# Side-chain substitutions in a nanobody against a C2 domain-containing protein

The target is a C2 domain-containing protein from Diversisporales.

Target sequence: MTRGILSVHVVEGKNLRDLDDVGQGDPYCEVWIDSPKHKSHTDARNGTTTPVWDKMFHYNVNGQPELHIRIMDDDVFTDEVVGCATIPLDYVYKHNYKDFWVDLPDHRGRNNGKIHLVLEFNPKH

Starting nanobody, numbered sequentially along the chain: QVQLQESGGGLVQPGGSLRLSCAASGSISRFAFMGWYRQPPGKQREWVATIFDDGTTDYADSVKGRFAISRDNAKNTVYLQMNDLKPEDTAVYYCNALWGSEFSWGQGTQVTVSS

A model of the two together, with the target as the first chain:
């Protein structure tokens, strides 16, 4: 069992798919561990495929197997999914730290980009 | 890799209905999404429908209003209810899922809509 604090730094994205040919999308991230009813999110970044969010989230964890992440495009009526992934947490539970880019496949088989995540696990004894 | 197995395909008359199933070898609540693609005869595989890990859905325009995707986490199964079927819906239907950043695909199930 791994118990402690998981810190999730959502740093930036690159090569995000252009969702709106009239203009660039307004991307933001959603992040959760236990339930999609309790998502954390960044602010949206206007009109860019290379957003910098620089947002830190902290979660109490007790061995949860993965982190869920989604990139959304902020829209007036219905936000659209740009890309998503699940991140296995076994590495960061073992090594306490991971700094990486993660691919964000689009569900419709279109182009996808990446996000830069930094994960840190601070175990409790 | 998660293993996916489709079932429920068959021959159906135009205007008819079928329900496809996709059973997963592991817990589907851990996937970022599951969905359906189809490959019509002599054509490239095309996206049909997706259900995300939060239960929201998305559909290709050609099937919107006629097809409905759903999931049963207890059975580790995703369904595609296909109504008002047309000859152009004839295809091999493939289930897919995203685990981590990698796709898993099923073997496919044939749907034929013909009089």
């Amino acid at each position: 069992m791994t118990r402690g604090i998981l810190s999730v730094h959502v740093v930036e994205g690159k090569n995000l798919r252009d969702l709106d040919d009239v203009g660039q999308g307004d991307p933001y991230c959603e992040v959760w561990i236990d339930s999609p009813k309790h998502k954390s999110h960044t602010d949206a970044r206007n009109g860019t495929t290379t957003p910098v969010w620089d947002k830190m989230f902290h979660y109490n964890v007790n061995g949860q197997p993965e982190l869920h992440i989604r990139i959304m495009d902020d829209d007036v009526f219905t936000d659209e999914v740009v890309g998503c992934a699940t991140i296995p947490l076994d590495y960061v539970y073992k090594h306490n730290y991971k700094d990486f880019w993660v691919d964000l496949p689009d569900h419709r088989g279109r182009n996808n980009g990446k996000i830069h995540l930094v994960l840190e696990f601070n175990p409790k004894h | 890799q998660v293993q996916l197995q489709e079932s429920g395909g068959g021959l159906v008359q135009p205007g008819g209905s079928l329900r496809l199933s996709c059973a997963a070898s592991g817990s589907i609540s851990r996937f970022a999404f599951m969905g359906w693609y189809r490959q019509p005869p002599g054509k490239q595989r095309e996206w049909v429908a997706t259900i995300f890990d939060d239960g929201t859905t998305d559909y290709a325009d050609s099937v919107k209003g006629r097809f409905a995707i759903s999931r049963d986490n207890a059975k580790n199964t995703v369904y595609l209810q296909m109504n008002d079927l047309k000859p152009e819906d004839t295809a091999v239907y493939y289930c897919n899922a995203l685990w981590g950043s990698e796709f898993s695909w099923g073997q496919g199930t044939q749907v034929t809509v013909s009089s």

All structures and effects on binding described here are computed rather than measured, and the predictions may be mistaken.

1. With lysine in place of Arg30 in the nanobody's CDR1, the mutant ranks level with the starting design, which remains the reference. Arginine lies against the target's Glu66 and forms a salt bridge with it. Lysine loses both interactions, while its backbone gains a hydrogen bond to target Thr86. New contacts elsewhere, including a salt bridge from binder Asp58 to target Arg108, may offset the loss.

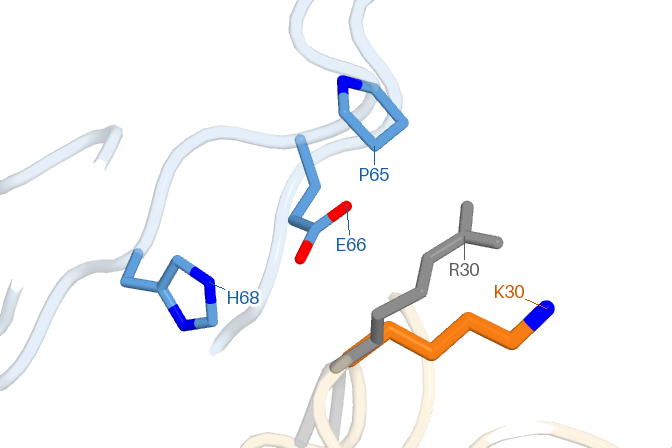
Lysine in place of Arg30 near target Pro65, Glu66 and His68, with the old side chain gray, the new one orange and target residues blue. Only one of the repeated predictions is pictured each time, with dashes for its possible hydrogen bonds; the text goes by what most predictions agree on, which may be fewer bonds.

2. Glutamate in place of Asp54, in CDR2, ranks far lower. Aspartate rests against the target's Pro36 and pairs with the positive charges of Lys39 and Arg70. The mutant cannot be placed reliably on the target, so its contacts are unknown. Since the charge is conserved, the likely difficulty is the extra methylene, which would shift the carboxylate relative to its partners.

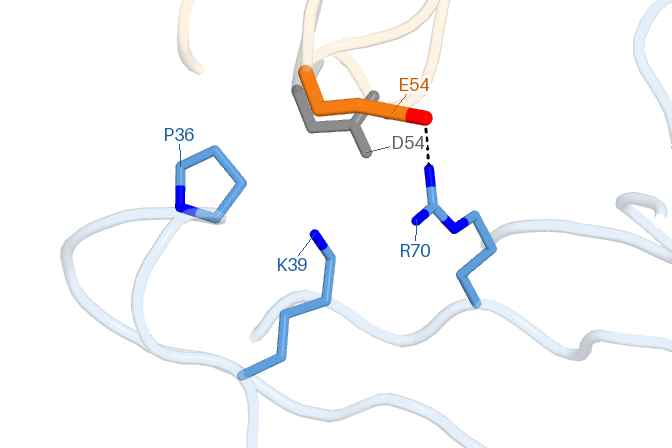
Glutamate in place of Asp54, with target Pro36, Lys39 and Arg70.

3. Valine in place of Thr56, also in CDR2, leaves the ranking essentially unchanged and is not kept. Threonine only grazes the target's Arg70, and the similarly sized valine makes no persistent contact. Binder Ala32 and Asp53 lose some packing as well, at no evident cost. The threonine hydroxyl appears to contribute little.

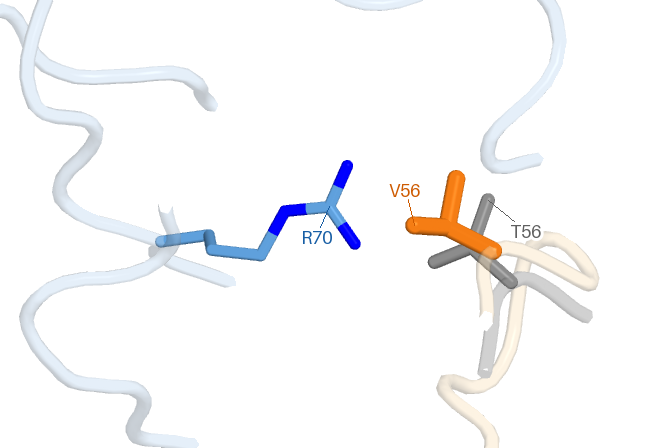
Valine in place of Thr56, with target Arg70.

4. The mutant with tyrosine in place of Trp99, in CDR3, ranks higher and becomes the reference. Tryptophan merely brushes the target's Glu66 and Thr86, whereas tyrosine lies against Glu66 and Pro88 and makes a hydrogen bond to Glu66. The smaller ring seems to settle onto a surface that the bulkier indole uses poorly.

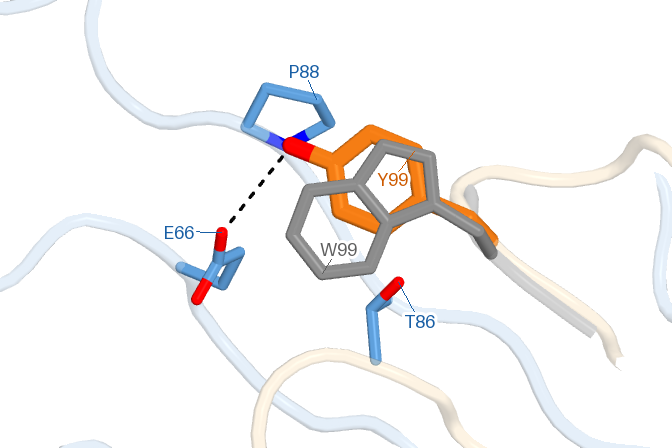
Tyrosine in place of Trp99, with target Glu66, Thr86 and Pro88.

5. Alanine in place of Asp53, in CDR2, makes no appreciable difference to the ranking, and the reference stands. Aspartate contacts the target's Trp32 and His68 and is hydrogen-bonded to the histidine. Alanine only just reaches Trp32 and Pro36. A carboxylate is costly to strip of water, so its hydrogen bond here may do little more than repay that cost.

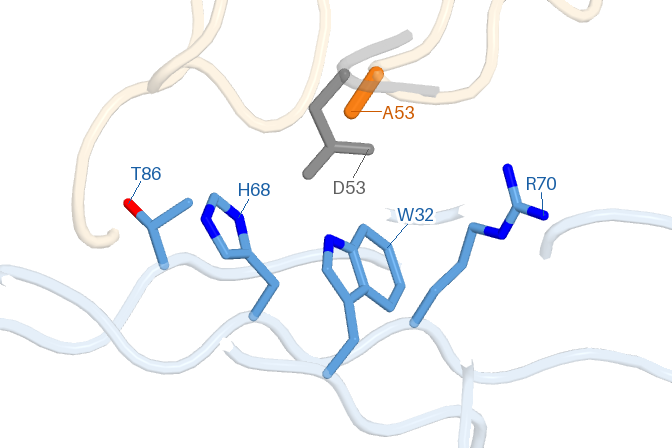
Alanine in place of Asp53, with target Trp32, His68, Arg70 and Thr86.

6. Alanine in place of Asp53, now combined with leucine in place of Thr56, ranks higher, and both substitutions pass into the reference. Alanine again gives up the hydrogen bond to the target's His68. Leucine keeps a light touch on target Arg70 and extends it to Val81, while the backbone of binder Arg30 loses a hydrogen bond to target Thr86. Because alanine alone is neutral, the gain points to leucine, either by itself or in partnership with alanine. Its longer nonpolar reach may help, although such faint contacts are a thin explanation.

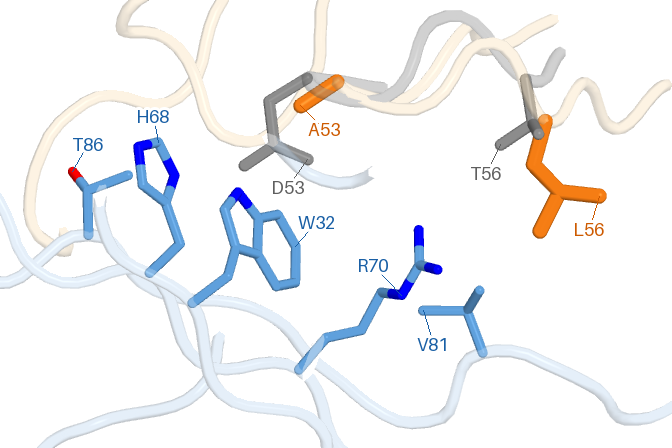
Alanine in place of Asp53 and leucine in place of Thr56, with target Trp32, His68, Arg70, Val81 and Thr86.

7. Isoleucine in place of Thr50, in CDR2, ranks much lower. Both side chains contact the target's His107, but the surroundings change. Binder Phe52 no longer lies against that histidine, Asp58 loses its hydrogen bond to it, and framework Tyr37 loses one to the backbone of target Gly109. The larger, wholly nonpolar residue probably disturbs the arrangement that holds this target loop.

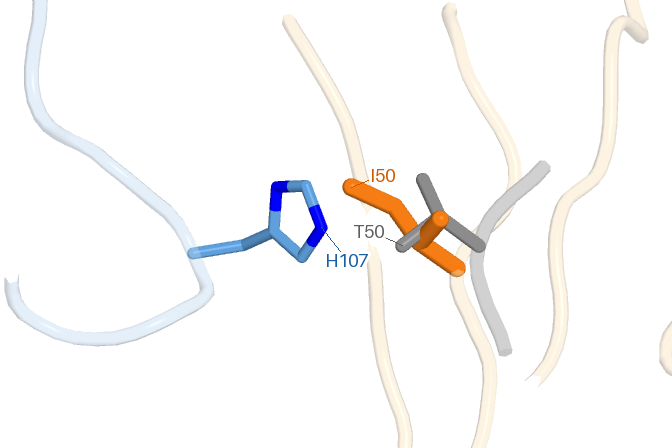
Isoleucine in place of Thr50, with target His107.

8. With valine in place of Thr50, the mutant ranks lower, and threonine stays. Contact with the target's His107 persists, but binder Asp58 again loses its hydrogen bond to it, and Gly100 loses a backbone hydrogen bond to target Thr86. Valine is nearly the shape of threonine, which suggests that the hydroxyl matters here and that isoleucine's bulk adds a further penalty.

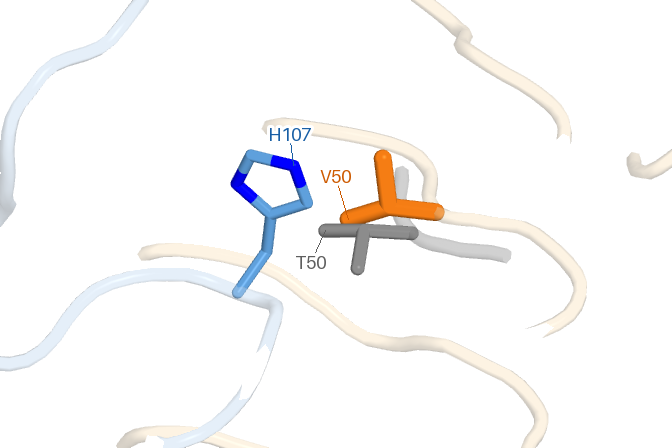
Valine in place of Thr50, with target His107.

9. Proline in place of Ala53, together with threonine in place of Leu56, ranks lower. Proline sits more firmly against the target's Trp32 and Pro36, and binder Phe33 gains contact with target Asp106, but threonine no longer reaches target Val81. The result is consistent with a useful role for leucine, though proline could also strain CDR2, and the two effects cannot be separated.

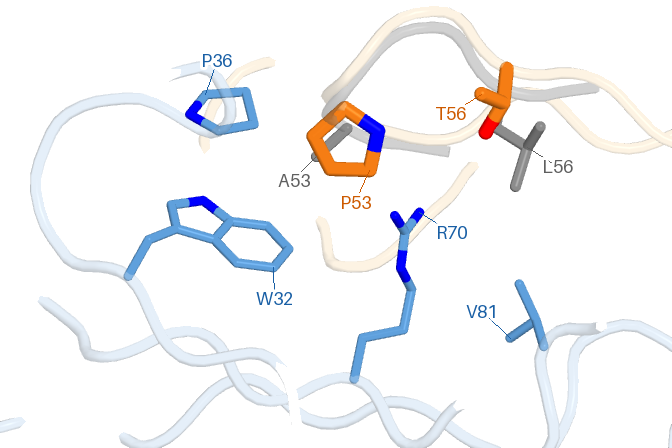
Proline in place of Ala53 and threonine in place of Leu56, with target Trp32, Pro36, Arg70 and Val81.

10. A CDR3 mutant carrying serine in place of Tyr99 and tyrosine in place of Phe103 ranks below the reference. Serine loses the packing and hydrogen bond to the target's Glu66. The new tyrosine stays against target Pro105 and adds a hydrogen bond to the backbone of Asp106. Elsewhere, binder Gly100 loses its hydrogen bonding to target Thr86, and binder Asp58 its salt bridge to Arg108. Removing the ring at 99 plausibly loosens the loop, but neither substitution is tested alone.

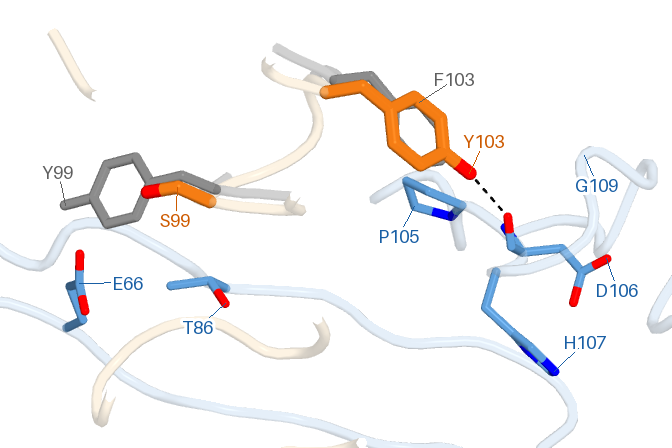
Serine in place of Tyr99 and tyrosine in place of Phe103, with target Glu66, Thr86, Pro105, Asp106, His107 and Gly109.

11. Leucine in place of Phe33, in CDR1, ranks higher and is carried forward as the new reference. It touches the same target residues as phenylalanine, Cys84 and His107, and the salt bridge from binder Asp58 to target Arg108 disappears. The contacts do not explain the gain. A smaller, more flexible hydrophobic side chain may simply fit this space with less strain.

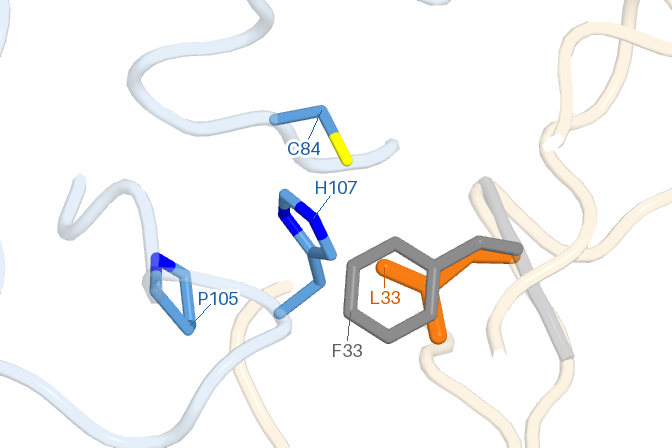
Leucine in place of Phe33, with target Cys84, Pro105 and His107.

12. Alanine in place of Ser101 and tryptophan in place of Phe103 together rank lower. Serine contacts the target's Asp103 and makes a hydrogen bond to its backbone, whereas alanine only skims target Thr86. Tryptophan, like phenylalanine, lies against target Pro105, and the salt bridge from binder Asp58 to Arg108 returns. Either the missing hydroxyl or the larger ring could be responsible.

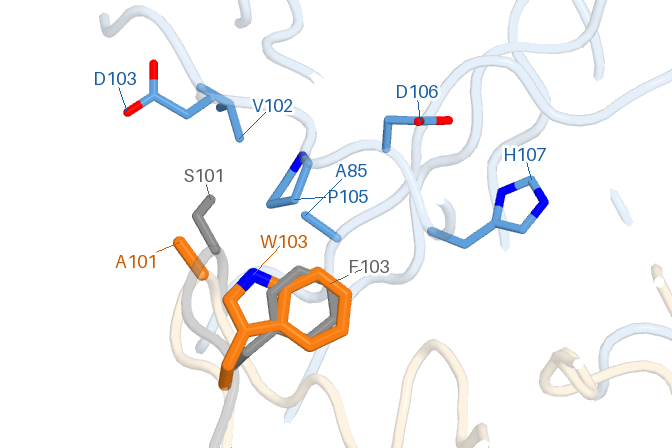
Alanine in place of Ser101 and tryptophan in place of Phe103, with target Ala85, Val102, Asp103, Pro105, Asp106 and His107.

13. With aspartate in place of Tyr99, the mutant ranks far below the reference. The contacts with the target's Glu66 and Pro88 vanish, leaving a slight touch on Thr86. Binder Arg30 also loses its packing against target Pro65 and Glu66 and its salt bridge to the latter. Besides removing the ring, the substitution brings a negative charge near Glu66, and repulsion probably unsettles the whole patch.

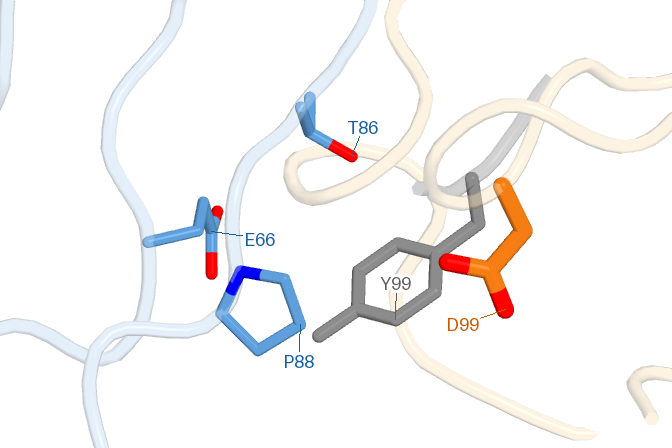
Aspartate in place of Tyr99, with target Glu66, Thr86 and Pro88.

14. Phenylalanine in place of Tyr99 ranks about equally, so tyrosine is retained. The ring still lies against the target's Glu66, although the hydrogen bond and the contact with Pro88 are gone. A six-membered aromatic ring thus appears to matter more here than the hydroxyl.

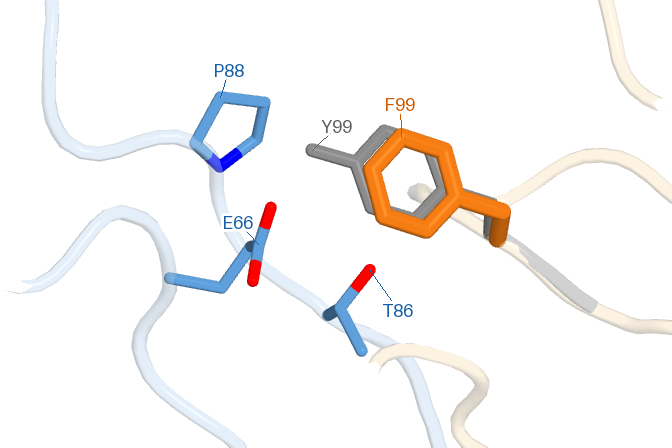
Phenylalanine in place of Tyr99, with target Glu66, Thr86 and Pro88.

15. Lysine in place of Arg30, paired with glycine in place of Phe103, ranks far lower. In the reference, arginine engages the target's Pro65 and Glu66, and phenylalanine covers its Pro105. No dependable bound arrangement emerges for the mutant. Lysine is tolerated in the starting design, so suspicion falls on glycine, which removes the ring and makes the backbone more flexible, though a joint effect remains possible.

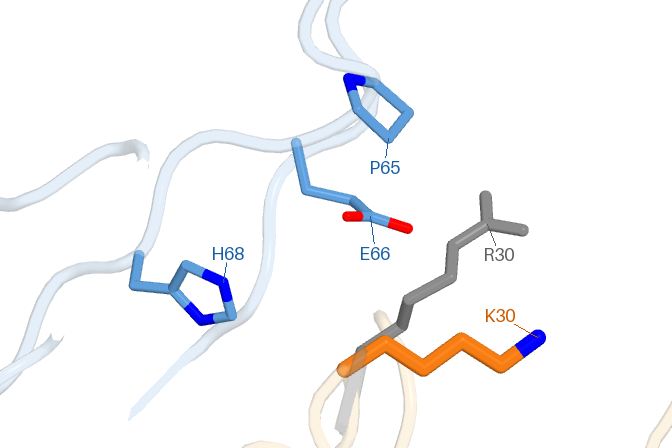
Lysine in place of Arg30, with target Pro65, Glu66 and His68.

16. On its own, leucine in place of Phe103 also ranks much lower. It makes no lasting contact with the target, leaving Pro105 without its aromatic partner. New bonds from binder Trp47 to the backbone of target His107 and from binder Asp58 to Arg108 fail to compensate. Proline rings stack well against aromatic faces, and hydrophobicity alone seems insufficient here.

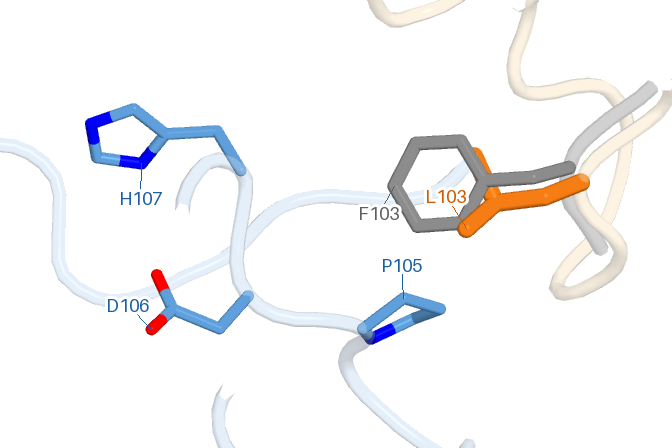
Leucine in place of Phe103, with target Pro105, Asp106 and His107.

17. Glutamate in place of Ser29, in CDR1, ranks on a par with the reference and is not adopted. Either residue makes only glancing contact with the target's His68. The position probably faces mostly solvent, where an added charge is easily accommodated.

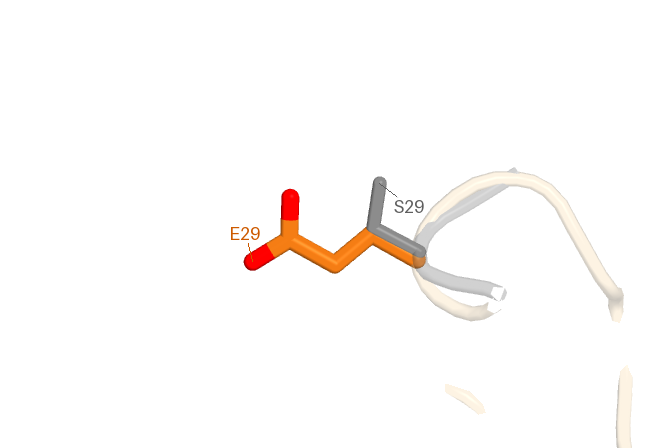
Glutamate in place of Ser29, with no target residue near enough to be drawn.

The best design overall is mutant 11, which differs from the start by Leu33, Ala53, Leu56 and Tyr99. It ranks far higher than the starting nanobody, and its interface is predicted with confidence.

Final sequence: QVQLQESGGGLVQPGGSLRLSCAASGSISRFALMGWYRQPPGKQREWVATIFADGLTDYADSVKGRFAISRDNAKNTVYLQMNDLKPEDTAVYYCNALYGSEFSWGQGTQVTVSS

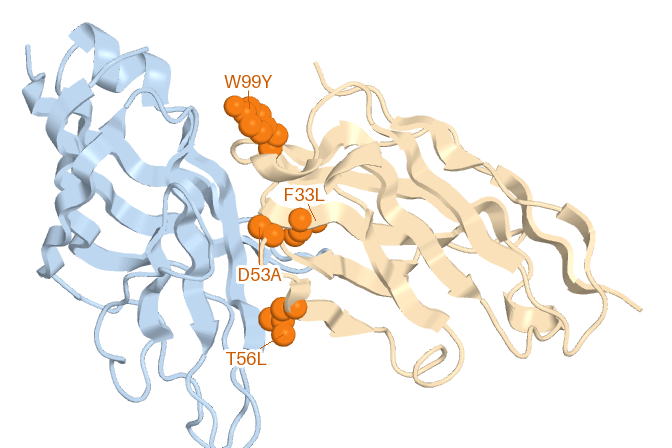
The final complex, with the target pale blue, the binder pale orange and the side chains that differ from the start as orange spheres.

The predictions favor a binder that surrounds the target's His107 and covers the neighboring strand surface. Binder Tyr37, Trp47, Thr50, Phe52 and Asp58 hold the His107 loop, with small, polar threonine preferred at 50. Leucine suits position 33, where it joins Ala32, Phe52 and Leu98 around target Cys84. The short carboxylate of binder Asp54 pairs with target Lys39 and Arg70, and the combination of Ala53 and Leu56 is favored on either side of it.

In CDR3, the predictions favor tyrosine or phenylalanine at 99, which shares target Glu66 with binder Arg30, and phenylalanine at 103 against target Pro105. Between them, binder Gly100 and Ser101 make hydrogen bonds to target Thr86 and Asp103. The changes to avoid are a longer acid at 54, valine or isoleucine at 50, a negative charge at 99 and loss of the aromatic ring at 103. The salt bridge to target Arg108 is a poor guide, since it appears in several lower-ranking mutants and is absent from the best design.